Side-chain substitutions in a minibinder against a Nudix hydrolase domain

The starting design is a 65-residue helical minibinder that lays its first helix across a Nudix hydrolase domain-containing protein from Bacilli, with support from its second helix and the loop between them. All structures and binding outcomes here are computed predictions, not measurements.

Target: MRDRASVILVENNKVGLIKRIRNGSIYYVFPGGGIEEGEHPETAAKREAFEELGVIVNVSKCIAKVDCNGTQYFFLAEILDGIFGTGQGEEYTDNNRDRGTYLPIWVEIEKLSYIDVKPKEVAITVQSIFN

Starting binder: ETFEQLVNLASSVSDIAGFFAGDGLRVARALAQAGARVFRSLYRRDPGHPRWKDDHEYFAREANR

Modelled complex:
Amino acid sequence: MRDRASVILVENNKVGLIKRIRNGSIYYVFPGGGIEEGEHPETAAKREAFEELGVIVNVSKCIAKVDCNGTQYFFLAEILDGIFGTGQGEEYTDNNRDRGTYLPIWVEIEKLSYIDVKPKEVAITVQSIFN
Amino acid sequence: ETFEQLVNLASSVSDIAGFFAGDGLRVARALAQAGARVFRSLYRRDPGHPRWKDDHEYFAREANR
């Protein structure tokens, strides 16, 4: 069980998500990953945004914490450099067909209630703050 | 672009790079290139700062490794 850190990137009334397609299921997650030993949650969020999205972000407020098999932290963030979706993590460069696909995508905040975003309560929080 | 934006970018680059370097891992080329650019810009705007030049030189070397 390991804590996780994720970023909430909002630009032009859209939120940055990762679309996953696994075993015929389509769902969306916030970009992020495991917090390493000795790593601050904010640093993990910055690192994971770089690895998954190819962007260097500033993180600010932790606007949600979800306790499920460890603590998942969700930070408001803004892109300072890089192009969204150009990440170089193993998910994009390995021949790893058994894990499904990873697709960085901007989704209109109004549309979050029409798609399967995990965790749902964080998607609701994003809508309540930015709607 | 603004000095504040440069400082924030420098802070994030340093945090990410410190994680990799602390584990003995190579700093990714894209990160090193961003670091070299941002710390050069900071040094040009604030040459009296004790670390901007050294940080620029570090990331410039990493970018060319």

Along the binder's first helix, N8 rests against target N58, L9 sits among target I56, L80 and D81, and V13 also meets I56. Binder S12 lies against target K46 and hydrogen bonds to the backbone of V57, while binder D15 forms a salt bridge with K46. Further along, binder I16 covers target K46, R47 and F50, and binder F19 lies against target E36, E39 and R47.

Beyond that helix, binder A28 touches target F50, binder L31 contacts F50 and I56, and binder R37 pairs with target D81. Each design below is made from, and compared with, the best one so far, called the incumbent. Substitutions are always in the binder.

When you put N8W into the binder, predicted affinity falls sharply. The asparagine sits against N58 on a target strand, whereas the tryptophan variant has no reliable bound arrangement. The large indole may be hard to accommodate there, though there are no new contacts to confirm it.

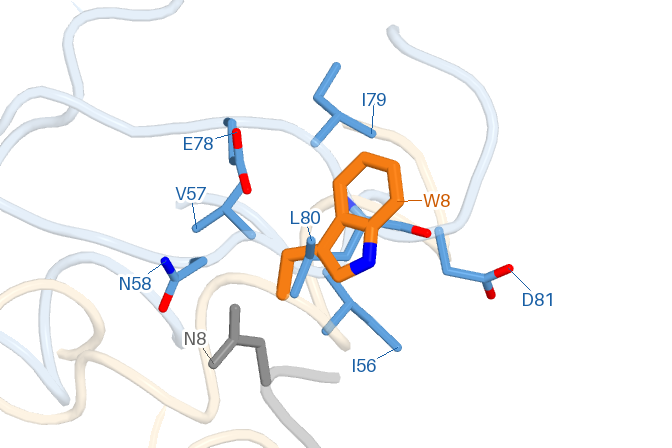
N8W is overlaid on the earlier pose near target N58 and L80, with the old side chain gray, the new one orange and target residues blue. Each close-up shows one of several predicted models, with close polar atoms joined by dashes; only those that persist from model to model count as bonds in the text.

The predicted effect of I16W on binding is strongly detrimental. Isoleucine lies against K46, R47 and F50 of the target helix, in the middle of the interface. With tryptophan, the binder cannot be placed with confidence, plausibly because so much extra bulk holds the two helices apart.

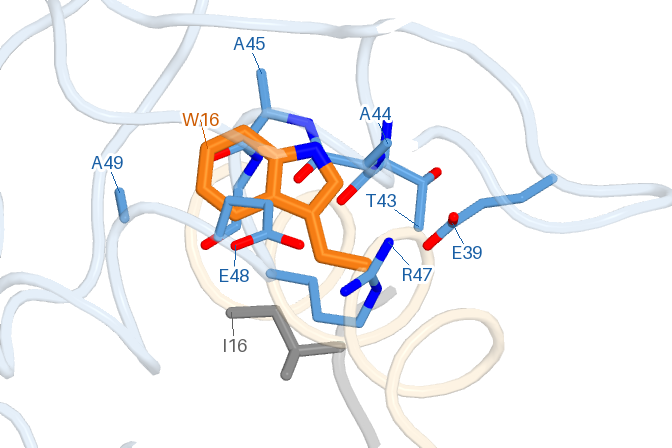
I16W is shown on the earlier pose beside target T43, K46 and R47.

Here's what A28L does to this binder: it greatly lowers predicted affinity. The loop alanine meets target F50 with just a methyl group, and the leucine variant finds no convincing docking position. A side chain that projects further may crowd the aromatic ring.

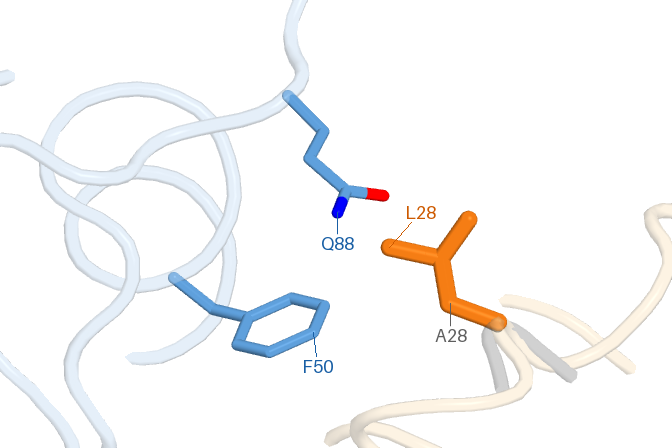
A28L is laid onto the earlier pose with target F50 and Q88.

Predicted binding by the V13F variant trails far behind that of the incumbent. Valine makes a compact hydrophobic contact with target I56, and with phenylalanine the binding mode becomes uncertain. Since both side chains are nonpolar, size or shape is the likelier problem.

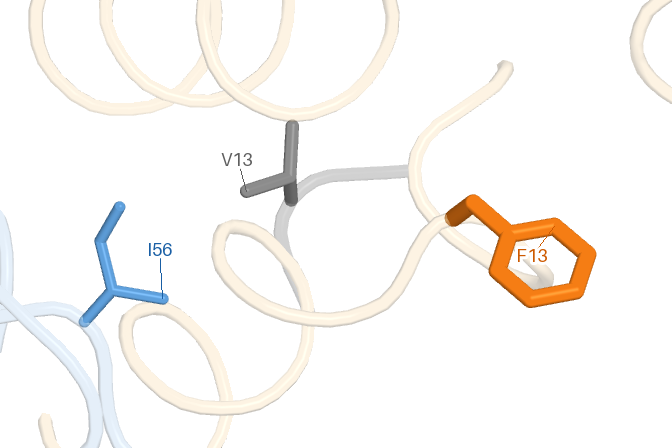
V13F appears on the earlier pose next to target I56.

Put N8D into the binder, and expected affinity drops steeply. Aspartate is about the size of the asparagine that touches target N58, yet no dependable complex emerges. Bulk cannot readily explain this one; the new negative charge may be unwelcome near a strand that carries target D81.

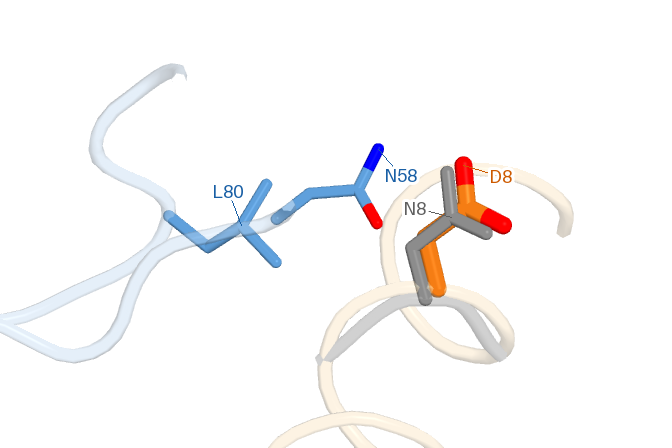
N8D is superimposed on the earlier pose near target N58 and L80.

The combined effect of S12W, V13I, F19R and F20Y on modelled binding is severely detrimental. These first-helix positions originally supply the hydrogen bond to target V57, packing against K46, I56, E36, E39 and R47, and a glancing contact with E51. The variant has no trustworthy placement. Swapping a small hydrogen-bonding serine for tryptophan is a reasonable suspect, but this design cannot separate the four substitutions.

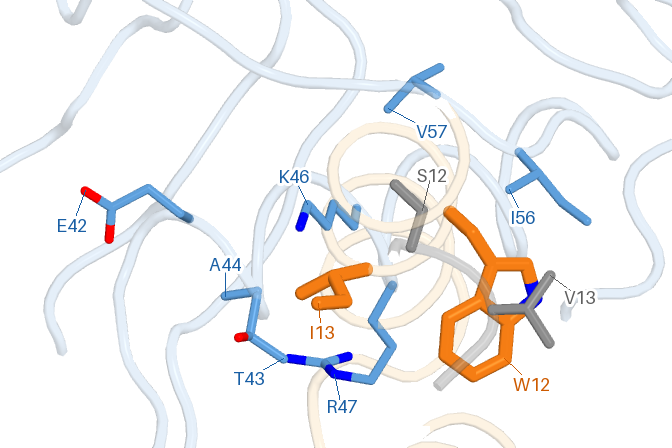
S12W and V13I are drawn on the earlier pose with target K46, I56 and V57.

Here's what F20P does: it lowers computed affinity by a wide margin. Phenylalanine only grazes target E51, so losing that contact hardly explains why the variant lacks a well-defined pose. Proline has no backbone amide hydrogen to donate, and inside the first helix it probably disturbs the structure that presents the neighboring side chains.

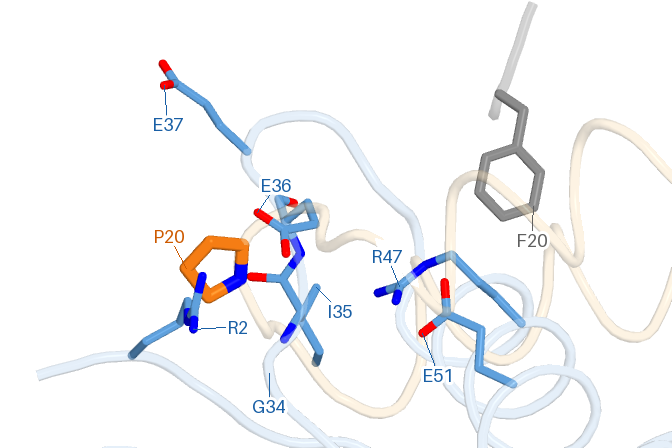
F20P is placed on the earlier pose near target E36, R47 and E51.

Binding by the E1M variant is predicted to surpass that of the incumbent. The glutamate at the binder's N terminus has no persistent target contact, while methionine just brushes target L80. A flexible nonpolar chain suits a leucine neighbor, although so light a touch may not account for the whole gain. E1M is carried forward.

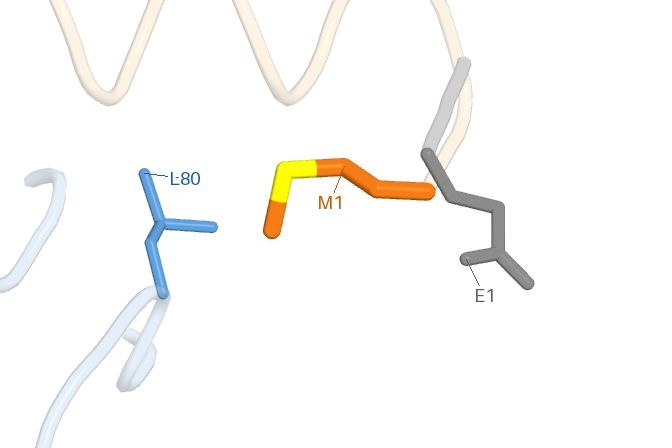
E1M is shown beside target L80.

When you put D15T into this new incumbent, predicted affinity falls a long way. Aspartate on the first helix forms a salt bridge with target K46, and the threonine variant cannot be docked reliably. Threonine is uncharged and its beta branching is less comfortable in a helix, so either property could contribute.

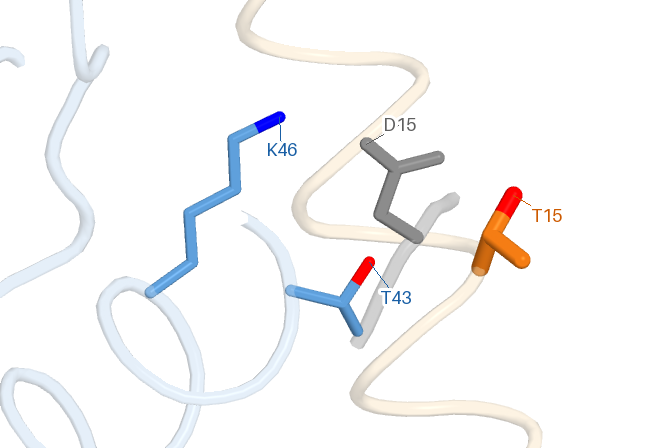
D15T is overlaid on the earlier pose with target T43 and K46.

The effect of N8L on predicted binding is heavily unfavorable. The contact with target N58 gives way to an unresolved binding mode, as it does with tryptophan and aspartate. That three such different replacements fare badly suggests that the binder, in its present form, has little tolerance for change here.

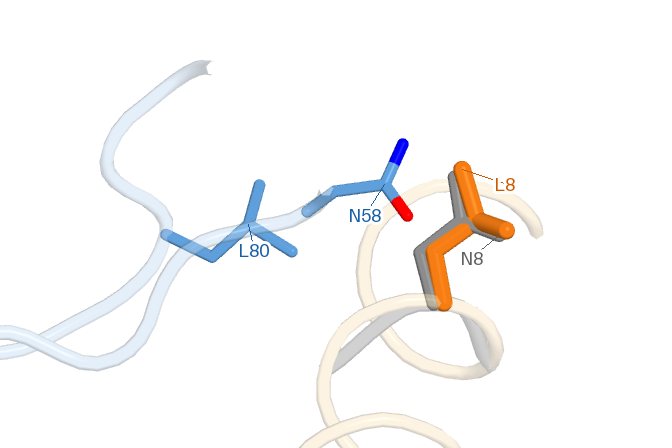
N8L is set on the earlier pose beside target N58 and L80.

Here's what L9F does to the binder: it lowers expected affinity. Phenylalanine still reaches target I56, L80 and D81, just as leucine does, but the incumbent's contact between binder A30 and target F50 disappears. The larger ring may shift the binder enough to loosen packing by the second helix.

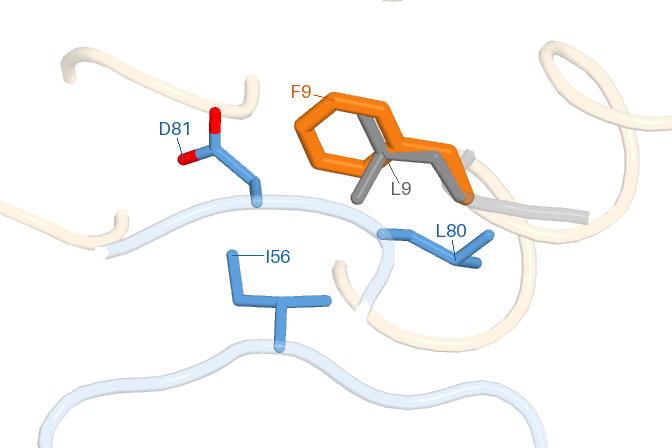
L9F is shown among target I56, L80 and D81.

Modelled binding by the A28P variant far surpasses that of the incumbent. Proline meets target F50, as alanine does, so the contact partner alone does not explain the gain. Its compact ring may fit the aromatic face without projecting as leucine would, and its restricted backbone may steady the loop. A28P joins E1M in the incumbent.

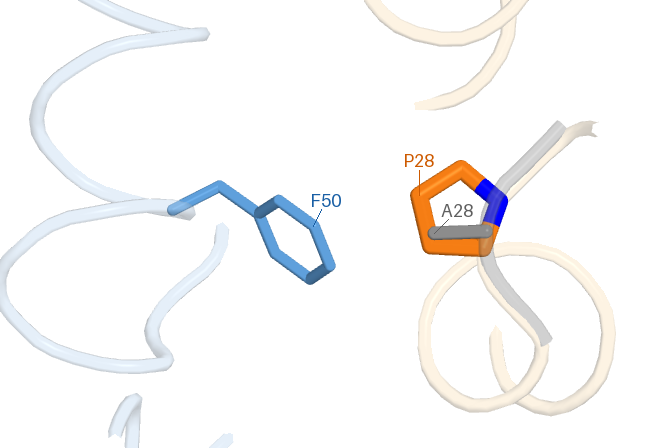
A28P is shown against target F50.

When you put Q5L, D15E, F19Y and P28I in together, predicted affinity plunges. In the incumbent, Q5 skims target L80, D15 pairs with target K46, F19 lies on target E36, E39 and R47, and P28 meets target F50. The variant has no credible bound position. Losing the proline just shown to help is a plausible cause, but the other substitutions may share the blame.

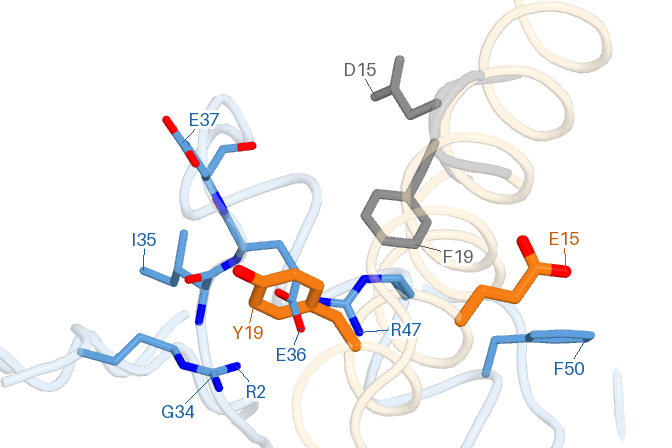
F19Y and D15E are laid onto the earlier pose, with target E36, R47 and F50 among the residues drawn.

The joint effect of N8L, F20Y, D23R and K53R on computed binding is favorable. Leucine keeps the contact with target N58. Tyrosine turns a faint touch on target E51 into a hydrogen bond, and R23 hydrogen bonds to the backbone of target E37, where aspartate has no steady partner. Position 53, in the third helix, makes no lasting target contact either way.

The new hydrogen bonds and a positive charge near an acidic target loop could explain the gain, but no substitution is isolated. N8L alone does badly in the earlier background, so it may be tolerated here because of P28 or the accompanying changes. All four are carried forward.

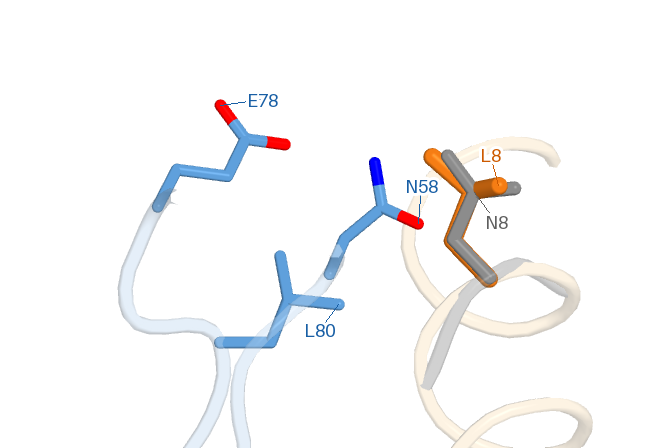
N8L is shown with target N58, E78 and L80.

Here's what the set S11E, F19Y, R23Q and L31I does: it leaves predicted affinity about unchanged. Position 11 still only grazes target K46, tyrosine keeps the contacts with target E36, E39 and R47, and isoleucine keeps those with F50 and I56. Glutamine gives up the hydrogen bond to target E37, so that bond is apparently either dispensable or offset by another change. The incumbent stays.

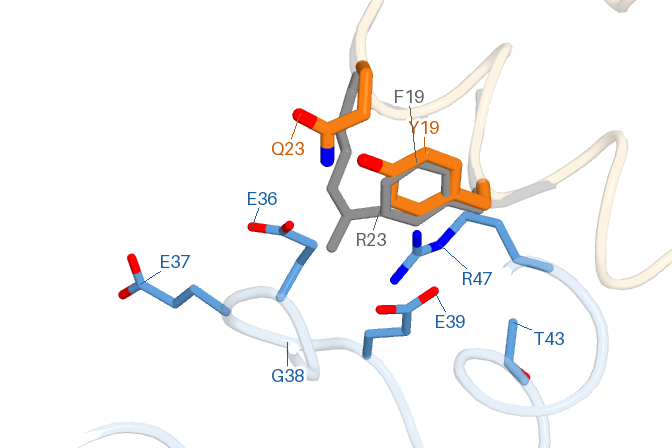
F19Y and R23Q are shown near target E36, E37, E39 and R47.

Predicted binding by the F19R variant resembles that of the incumbent. In place of the aromatic packing, arginine forms salt bridges with target E36 and E39, hydrogen bonds to the E37 backbone, and lies along E39, T43 and R47. Meanwhile, binder R23 trades its bond to E37 for a salt bridge with E36. The cost of stripping water from these charges may cancel what the pairings offer, and F19R is not kept.

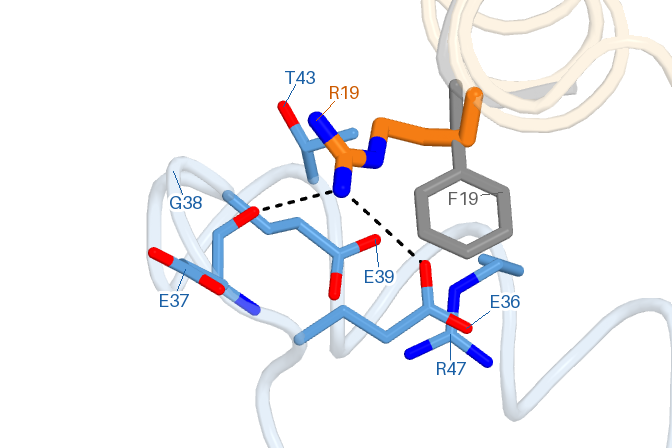
F19R is shown with target E36, E37, E39, T43 and R47.

Put L31R into the binder, and modelled affinity falls drastically. Leucine on the second helix covers target F50 and I56, while the arginine variant has no dependable pose. This hydrophobic patch accepts isoleucine in the earlier combination, but probably offers little compensation for burying a charge.

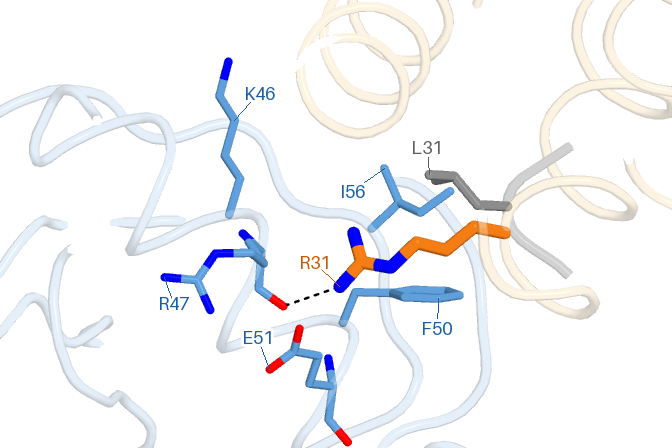
L31R is shown near target F50 and I56.

The effect of L8H, L9K, W52Y and D55M on predicted binding is strongly detrimental. Histidine still touches target N58, and third-helix positions 52 and 55 have no steady target contact before or after. Lysine stays against target L80 and D81 and gains a salt bridge with D81, but loses I56. Binder A30 also loses target F50, and binder L31 loses I56. The eroded hydrophobic packing seems to outweigh the new charge pair, though no single substitution can be held responsible.

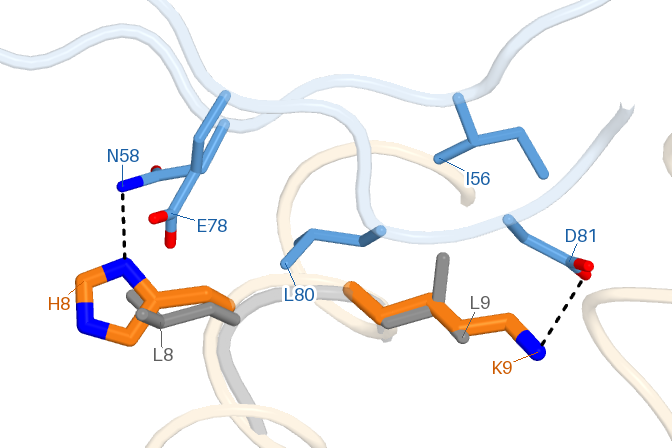
L9K and L8H are shown with target I56, N58, L80 and D81.

The best design overall carries E1M, N8L, F20Y, D23R, A28P and K53R. It is predicted to bind far better than the starting design, and its interface is modelled with confidence.

Final binder: MTFEQLVLLASSVSDIAGFYAGRGLRVPRALAQAGARVFRSLYRRDPGHPRWRDDHEYFAREANR

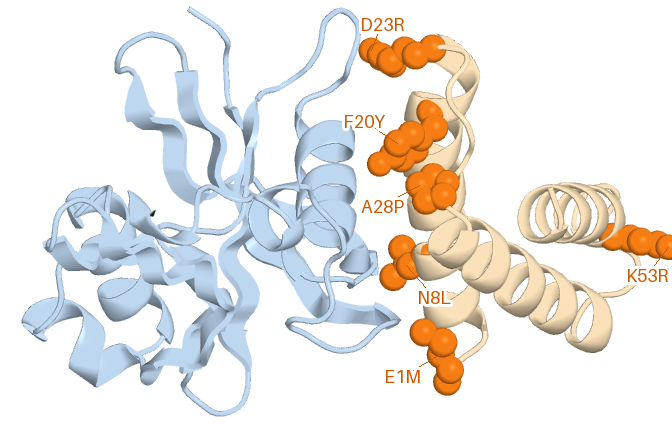
The whole final complex is shown with the target pale blue, the binder pale orange and the side chains that differ from the start as orange spheres.

For this target, the predictions favor closely fitted nonpolar side chains over F50, I56 and L80. The binder supplies them through L9, V13, A30 and L31, with M1 on L80 and I16 against the neighboring target K46 and R47. Proline at loop position 28, against F50, gives the clearest predicted gain of any single substitution.

Around that patch, the favored design keeps a small S12 bonded to the target V57 backbone, an acidic D15 opposite target K46 and a basic R37 opposite target D81. Binder Y20 and R23 offer hydrogen bonds to target E51 and E37, although they, like L8, are supported only as part of a group. Binder position 19 can meet the acidic loop with either an aromatic ring or arginine.

The predictions argue against large aromatics at binder positions 8, 9, 13 and 16, leucine at 28, proline at 20, aspartate at 8, arginine at 31 and loss of the acid at 15. They also suggest protecting the hydrophobic fit first, since the designs that add salt bridges bring no predicted improvement.